The target is a PKD domain-containing protein from Methanospirillum.

Target sequence: MQPPHVTGYSTTPFEISPGVNDTAPLVPQKPVTINATANDWGNIVPTGNSSYQSYTNQTFITQSKPGADLTDVVVDSASKGNIPSWTFTDLTENHDIETIGNPAPGQVHVFFTASQRYGEKPLTVAFSSEQSFGSPTSWYWQFGDGCTNTTQNPIHTYESPGTYTVSLRASNGKTGGYSAWNNYITVTDG

Starting minibinder: MKIDLSKYDSVNVEYSRDEDSGDIDSINVSATKDDKIIDLATFTDGVSGIVDIVLEDGEPKFIRR

Predicted structure:
Amino acid sequence: MQPPHVTGYSTTPFEISPGVNDTAPLVPQKPVTINATANDWGNIVPTGNSSYQSYTNQTFITQSKPGADLTDVVVDSASKGNIPSWTFTDLTENHDIETIGNPAPGQVHVFFTASQRYGEKPLTVAFSSEQSFGSPTSWYWQFGDGCTNTTQNPIHTYESPGTYTVSLRASNGKTGGYSAWNNYITVTDG
Amino acid sequence: MKIDLSKYDSVNVEYSRDEDSGDIDSINVSATKDDKIIDLATFTDGVSGIVDIVLEDGEPKFIRR
């Protein structure tokens, strides 16, 4: 009886002795991809379309964003419900996983960005809160150097070297929130 | 509640107000670390009488009536 020929591994139950003809490359060589996504209210870690070694296990942490509900985790087009994680075992094929959250209507979710986070003094940074959810109508920025601002998209110049924690509080009158990012801006002497 | 900001990349607070009283009636506190979201606290009971949340020295403080 001939052993079966398989790509990258043997399927025949056979005891292997060191130094015998099992030195042939039998390991599956093609990686698999997993596309990990989330909607605007979900979160998934790790995220993105990534390659993984075949026959490994990969675990994804599935969450909602703060103030939202985790509604579903969809694995290969199949709903799994509100679960905190998913593990793909013994990877042999490509997969998709999507985390689906659902916001409370009108809940402010504070999110801000900066045009740059690192540079030599004086460092001018354009901050934006345009991607915040919940239609905020008031803003209060603290740039970490003692300066503040109440506009949606302020421009601020850091005059001294240091690392700065930046925070934003925003509200729509009924709901609100704040976000504080530790060491968000780094300014150097040059 | 006391949060050590140095343990996290960010700290986030979200809240809503009761329509009739104007008091805050729910508060969610979370953090991020290495792209993971960590739920630190959720308050939906016993928050009656909280009228504002402010940031002092990077920590959320609850202001009561």
């Amino acid at each position: 009886m001939q052993p079966p020929h398989v790509t990258g591994y043997s399927t025949t139950p056979f005891e292997i002795s060191p130094g015998v003809n099992d030195t042939a490359p039998l390991v599956p060589q093609k990686p698999v991809t997993i596309n990990a996504t989330a909607n605007d209210w979900g979160n998934i870690v790790p995220t993105g379309n990534s390659s993984y070694q075949s026959y490994t296990n990969q675990t994804f942490i599935t969450q909602s964003k703060p103030g939202a509900d985790l509604t579903d985790v969809v694995v290969d087009s199949a709903s799994k419900g509100n679960i905190p994680s998913w593990t793909f075992t013994d990877l042999t094929e490509n997969h998709d996983i999507e985390t689906i959250g659902n916001p409370a209507p009108g809940q402010v979710h504070v999110f801000f960005t900066a045009s740059q986070r690192y540079g030599e003094k004086p460092l001018t940074v354009a901050f934006s809160s345009e991607q915040s959810f919940g239609s905020p109508t008031s803003w209060y920025w603290q740039f970490g150097d003692g300066c503040t601002n109440t506009t949606q998209n302020p421009i601020h110049t850091y005059e001294s070297p240091g690392t700065y924690t930046v925070s934003l509080r925003a509200s729509n009158g009924k709901t609100g929130g704040y976000s504080a990012w530790n060491n968000y801006i780094t300014v150097t002497d040059g | 509640m006391k949060i050590d900001l140095s343990k996290y990349d960010s700290v986030n607070v979200e809240y809503s107000r009761d329509e009739d009283s104007g008091d805050i009636d729910s508060i969610n506190v979370s953090a991020t670390k290495d792209d993971k979201i960590i739920d630190l606290a959720t308050f939906t009971d016993g928050v009656s009488g909280i009228v504002d949340i402010v940031l002092e020295d990077g920590e959320p403080k609850f202001i009561r009536r």

All structures and outcomes here come from computational prediction rather than measurement.

## Variant 1: D9M and I53W

D9M and I53W modify the binder, and its predicted affinity falls sharply. Originally, binder Asp9 pairs backbone to backbone with target Asn182, and the backbone of binder Ile53 hydrogen-bonds to target Arg169. The variant cannot be placed reliably on the target. A bulky tryptophan might crowd the interface, but either substitution could be responsible. The starting design remains the incumbent.

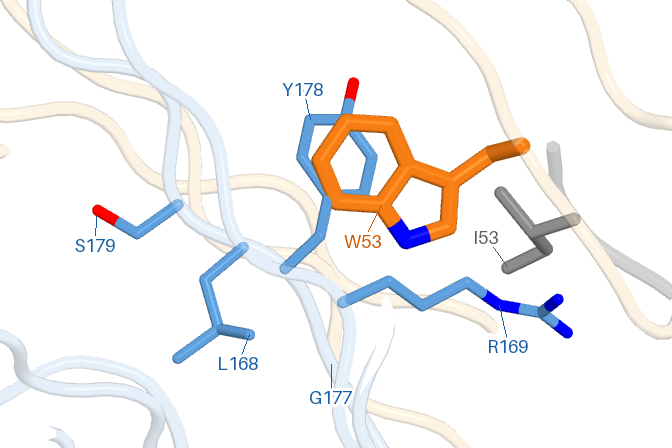
I53W overlaid on the earlier pose near target Arg169 and Tyr178, with the old side chain gray, the new one orange and target residues blue. Throughout, dashed lines are the polar contacts of just the one model drawn; the text goes by what most predictions agree on, which may be fewer bonds.

## Variant 2: S30I

Against the incumbent, S30I is predicted to bind more strongly. Neither serine nor isoleucine at this strand position touches the target consistently. Elsewhere, binder Asn12 gains a hydrogen bond to the target's Val110 backbone, binder Tyr15 gains one to target Arg169, and binder Ile37 meets target Lys65. Isoleucine favors β-structure, so it may help indirectly by steadying the binder's sheet. S30I is kept.

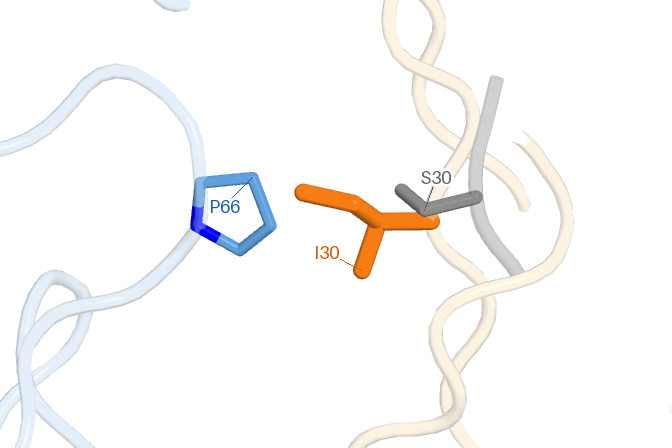
S30I beside target Pro66.

## Variant 3: E14F and P60I

For E14F with P60I, the computed verdict is an improved binder. Position 14, on the binder's main contact strand, trades glutamate's hydrogen bond to target His109 for a phenyl ring lying against His109 and target Pro84. Binder Ile60 meets target Tyr178, as the proline did. The contacts gained with S30I disappear, while binder Leu5 reaches target Ala180 and the backbone of binder Leu55 bonds to target Gln142. Nonpolar burial at 14 and a better strand former at 60 could both contribute. Both carry forward.

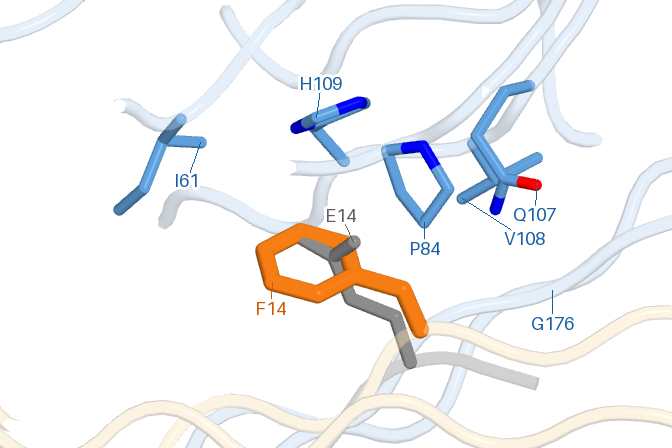
E14F near target Pro84, Gln107 and His109, with the old binder overlaid on the new pose.

## Variant 4: F14S and D34K

Predicted binding after F14S and D34K is weaker. The binder adopts a different pose, with Ser14 against target Ser179 instead of Pro84 and His109. Binder loop residue 34 makes no lasting contact in either form. Losing the ring is the likelier cause, though the charge reversal may matter too. The incumbent stays.

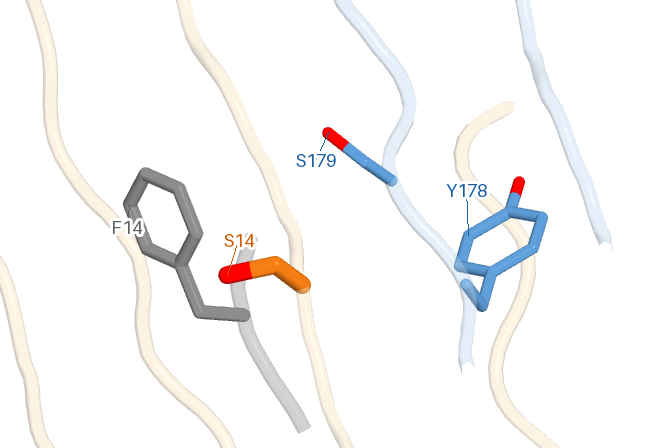
F14S near target Tyr178 and Ser179, with the old binder overlaid on the new pose.

## Variant 5: N12D and Y15H

The N12D, Y15H variant is expected to bind far more weakly than the incumbent. Binder Asp12 still hydrogen-bonds to target Ser179 but fits less closely against it. Binder His15 retains backbone pairing with target Gly176 and adds a backbone bond to target Gln107, yet loses tyrosine's contacts with target Arg169 and Gly177. A smaller, more polar ring may cover this surface poorly, and the new charge at 12 could add to the cost. Neither is kept.

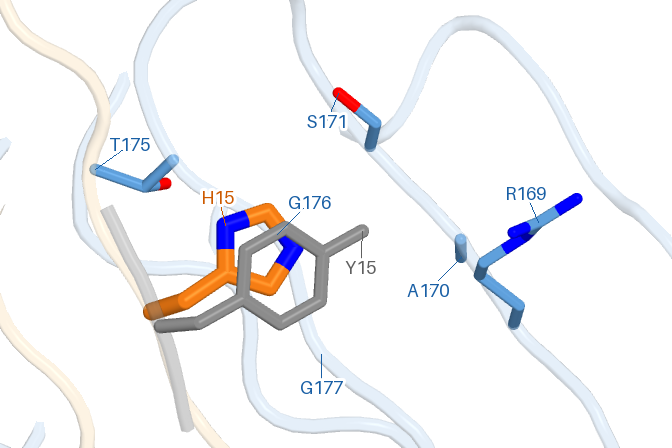
Y15H near target Arg169, Gly176 and Gly177.

## Variant 6: F14Y and Y15F

Following F14Y and Y15F, the complex shows essentially unchanged predicted binding. Binder Tyr14 lies against target Pro66 and His109, hydrogen-bonding to the latter. Binder Phe15 leaves target Arg169 but covers Thr175, Gly176 and Gly177 with its backbone pairing intact. The hydroxyl at 15 therefore looks dispensable, unless the two effects cancel. The incumbent is retained.

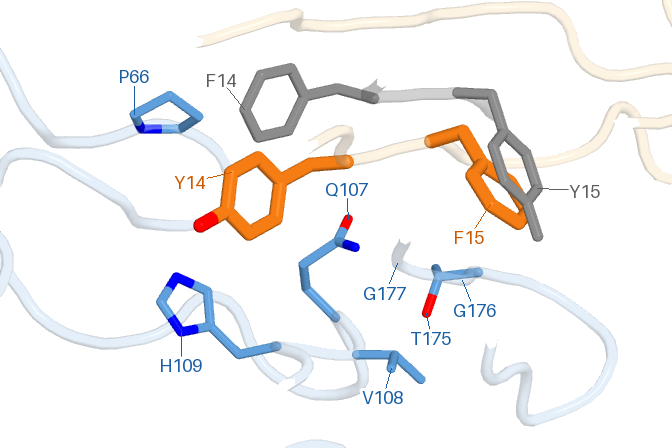
F14Y and Y15F near target Pro66, His109, Gly176 and Gly177.

## Variant 7: S16L and L55F

With S16L and L55F, modelled affinity holds roughly steady. Binder Leu16 rests against target Lys174, which serine only grazed. Binder Phe55 keeps its backbone bond to target Gln142, adds one to target Tyr178 and leans against that residue. However, the pose shifts, separating binder Ile60 from Tyr178 and binder Leu5 from target Ala180. Gains and losses appear to balance, and neither substitution is adopted.

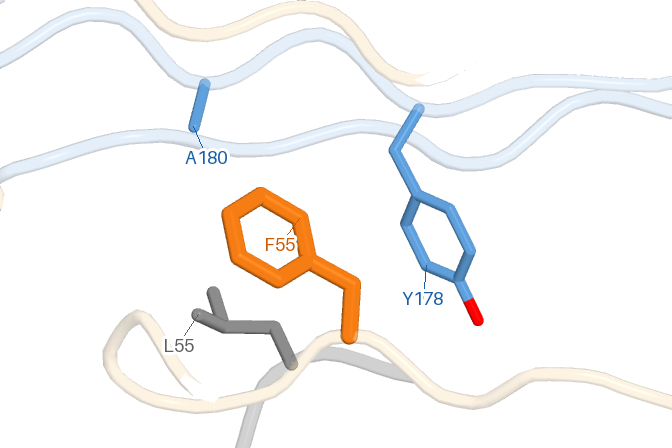
L55F near target Tyr178 and Ala180, with the old binder overlaid on the new pose.

## Variant 8: A41N and D52E

A41N with D52E is predicted to be stronger than the incumbent. Binder loop residue 41 engages the target neither before nor after. Binder Glu52 preserves aspartate's salt bridge to target Arg169 and now also lies against the arginine. The extra methylene plausibly allows a closer fit, although a contribution from Asn41 cannot be excluded. This becomes the incumbent.

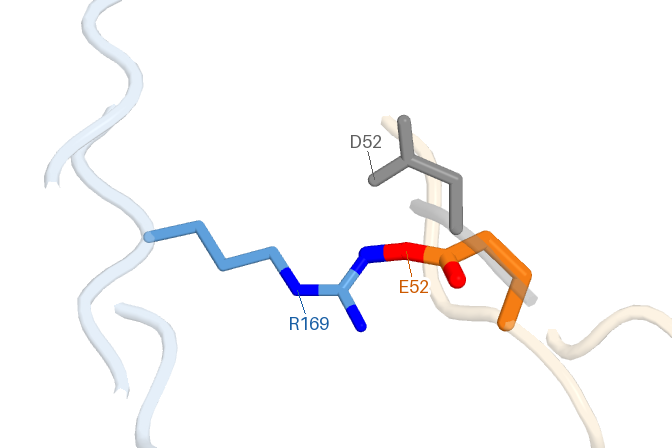
D52E beside target Arg169.

## Variant 9: D9G and S10T

For D9G with S10T, the prediction is a severely impaired binder. In the incumbent, these residues begin the contact strand, with Asp9 paired to target Asn182 and Ser10 against target Trp181. The variant has no dependable modelled position on the target. Glycine's flexibility could fray the strand, or threonine's branch could fit poorly beside Trp181. Both are dropped.

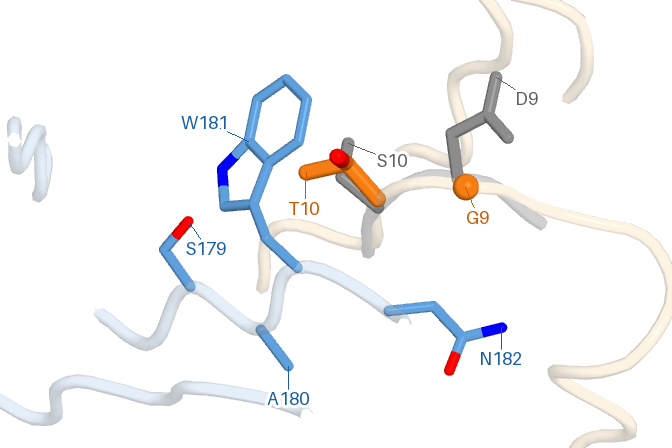
D9G and S10T overlaid on the earlier pose near target Trp181 and Asn182.

## Variant 10: N12Q and I60L

Computed binding after N12Q and I60L is about the same. Binder Gln12 reproduces asparagine's hydrogen bond and close fit with target Ser179, and binder Leu60 still meets target Tyr178. These conservative substitutions preserve amide and aliphatic character, which probably explains the tolerance. The incumbent stands.

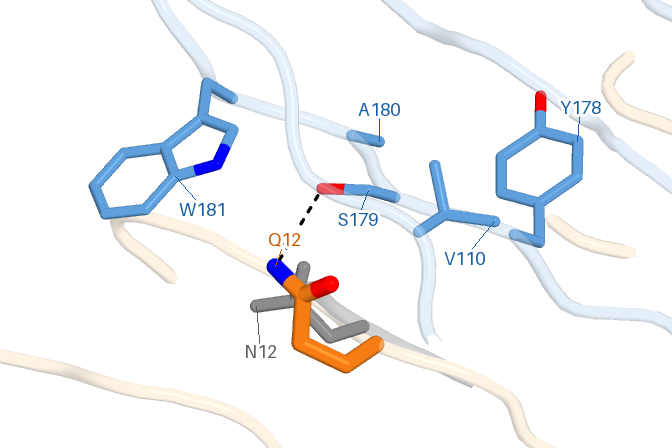
N12Q near target Val110, Ser179 and Trp181.

## Variant 11: Y15S

The Y15S variant will presumably bind much more weakly than the incumbent. Binder Tyr15 covers target Gly176 and Gly177 and makes backbone bonds to target Gly176 and Gln107. Serine loses those bonds and merely brushes the surface, while binder Arg17 loses its backbone pairing with target Lys174. Glycines leave the target's main chain exposed, and a broad ring lying over them probably anchors this end of the strand. Tyrosine stays.

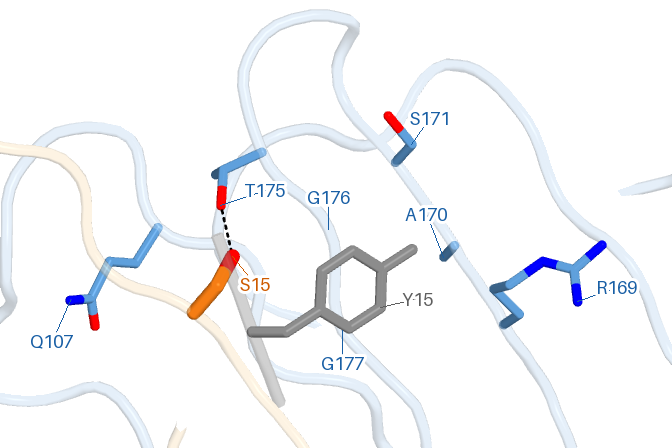
Y15S near target Gln107, Gly176 and Gly177.

## Variant 12: T42D and T44I

Following T42D and T44I, the complex shows improved predicted binding. Neither binder loop position makes persistent target contact, before or after. Elsewhere, binder Leu5 now also meets target Thr165 and Asn182. A subtle change in the binder's shape is possible, but the contacts do not explain how these substitutions help. Both enter the incumbent.

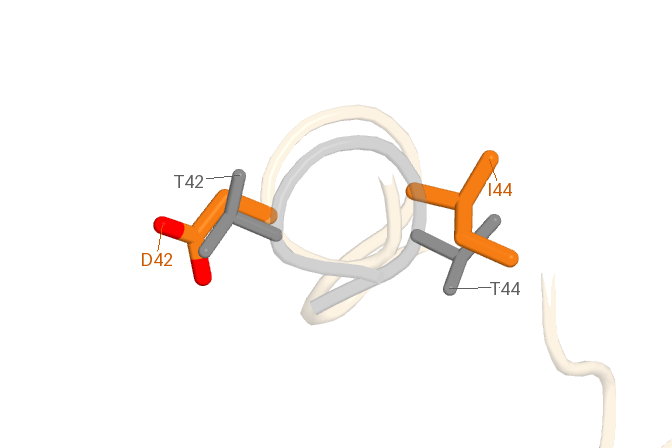
T42D and T44I, with no target residue near enough to draw.

## Variant 13: F14Y and N41D

F14Y and N41D together lower the predicted affinity. In the incumbent, binder Phe14 nestles among target Pro66, Gly67, Gln107 and His109, whereas tyrosine retains only His109. Binder residue 41 still has no regular target partner. The hydroxyl may disturb the ring's seating, but F14Y was tolerated alongside Y15F in an earlier background, so context or the new charge at 41 may be responsible. Neither is kept.

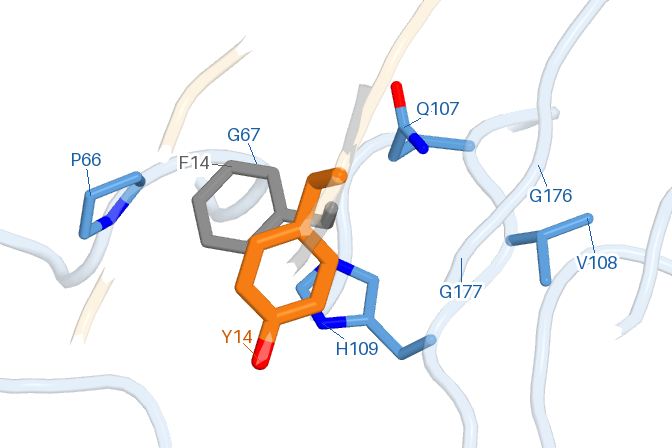
F14Y near target Pro66, Gly67, Gln107 and His109.

## Variant 14: L5F and D9N

Compared with the incumbent, L5F with D9N is computed to be weaker. Binder Phe5 keeps target Thr165 and Asn182, adding a backbone bond to the latter, but loses target Ala180. Binder Asn9 preserves the pairing with Asn182. Binder Leu55 also loses its backbone bonds to target Gln142 and Tyr178. The larger ring may unsettle this corner, although the charge removed at 9 could matter. The incumbent is unchanged.

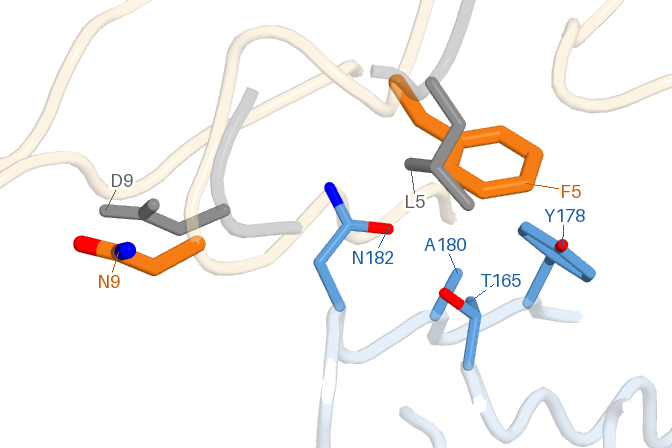
L5F and D9N near target Thr165, Ala180 and Asn182.

## Variant 15: Y15N

For Y15N, the modelled verdict is a greatly impaired binder. Binder Asn15 keeps the backbone bonds to target Gln107 and Gly176 and adds a side-chain bond to the Gly176 backbone, but no longer covers target Gly177. Even a new salt bridge from binder Glu19 to target Lys174 does not compensate. Histidine, serine and asparagine all lose Gly177, whereas phenylalanine holds it, suggesting that broad aromatic coverage outweighs extra polar bonds here. Tyr15 is retained.

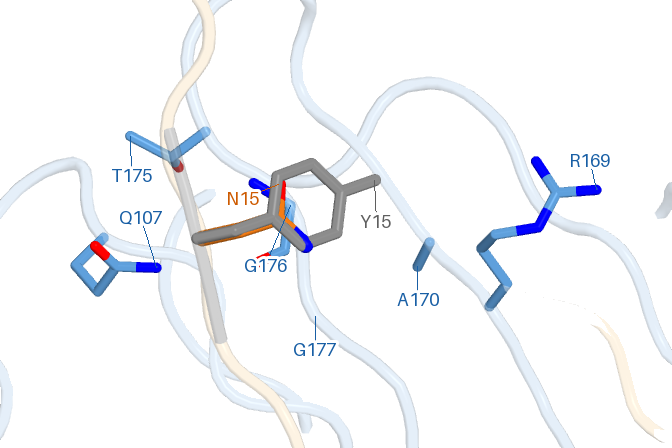
Y15N near target Gln107, Gly176 and Gly177.

## Variant 16: S10A and E52R

Predicted binding after S10A and E52R is weaker. Binder Ala10 still touches target Trp181, but binder Arg52 forfeits glutamate's salt bridge to target Arg169 and finds no stable partner. Replacing an attractive charge with a like one is the probable cause, though S10A is not tested alone. Neither is adopted.

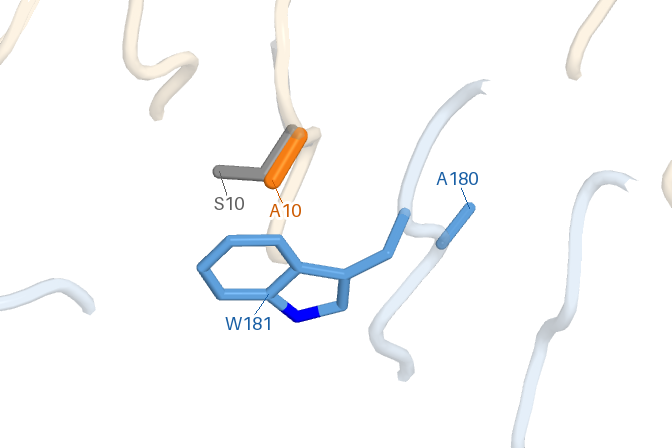
S10A near target Ala180 and Trp181, with the old binder overlaid on the new pose.

## What the target wants

The best design is variant 12, carrying E14F, S30I, A41N, T42D, T44I, D52E and P60I. It has a confidently modelled interface and is predicted to bind far better than the start.

Final sequence: MKIDLSKYDSVNVFYSRDEDSGDIDSINVIATKDDKIIDLNDFIDGVSGIVEIVLEDGEIKFIRR

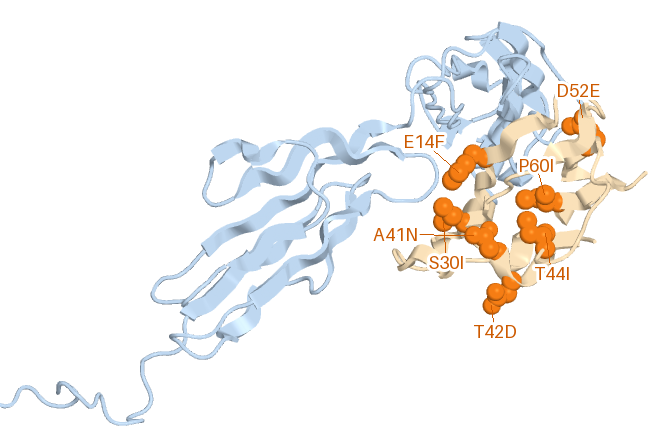
The final complex, with the target pale blue, the binder pale orange and side chains that differ from the start as orange spheres.

The predictions favor a binder that extends the target's sheet, with binder residues 9, 11, 13, 15 and 17 pairing antiparallel with target Asn182, Ala180, Tyr178, Gly176 and Lys174. Along that binder strand, they favor a small residue at 10 beside target Trp181, an amide at 12 for target Ser179, phenylalanine at 14 by target Pro66 and His109, and tyrosine or possibly phenylalanine at 15 over target Gly176 and Gly177.

Beyond it, they favor an acid at binder position 52, probably glutamate, for target Arg169. Aliphatic side chains suit binder positions 13, 53 and 60 around target Tyr178, and leucine suits position 5 near target Thr165 and Ala180. Binder Ile30 and the loop substitutions accompany predicted gains without steady contacts of their own.

The clearest thing to avoid is a small polar residue at binder position 15. On evidence from paired substitutions only, the predictions also disfavor serine at 14, positive charge at 52, extra bulk at 5 or 53, and methionine or glycine at 9.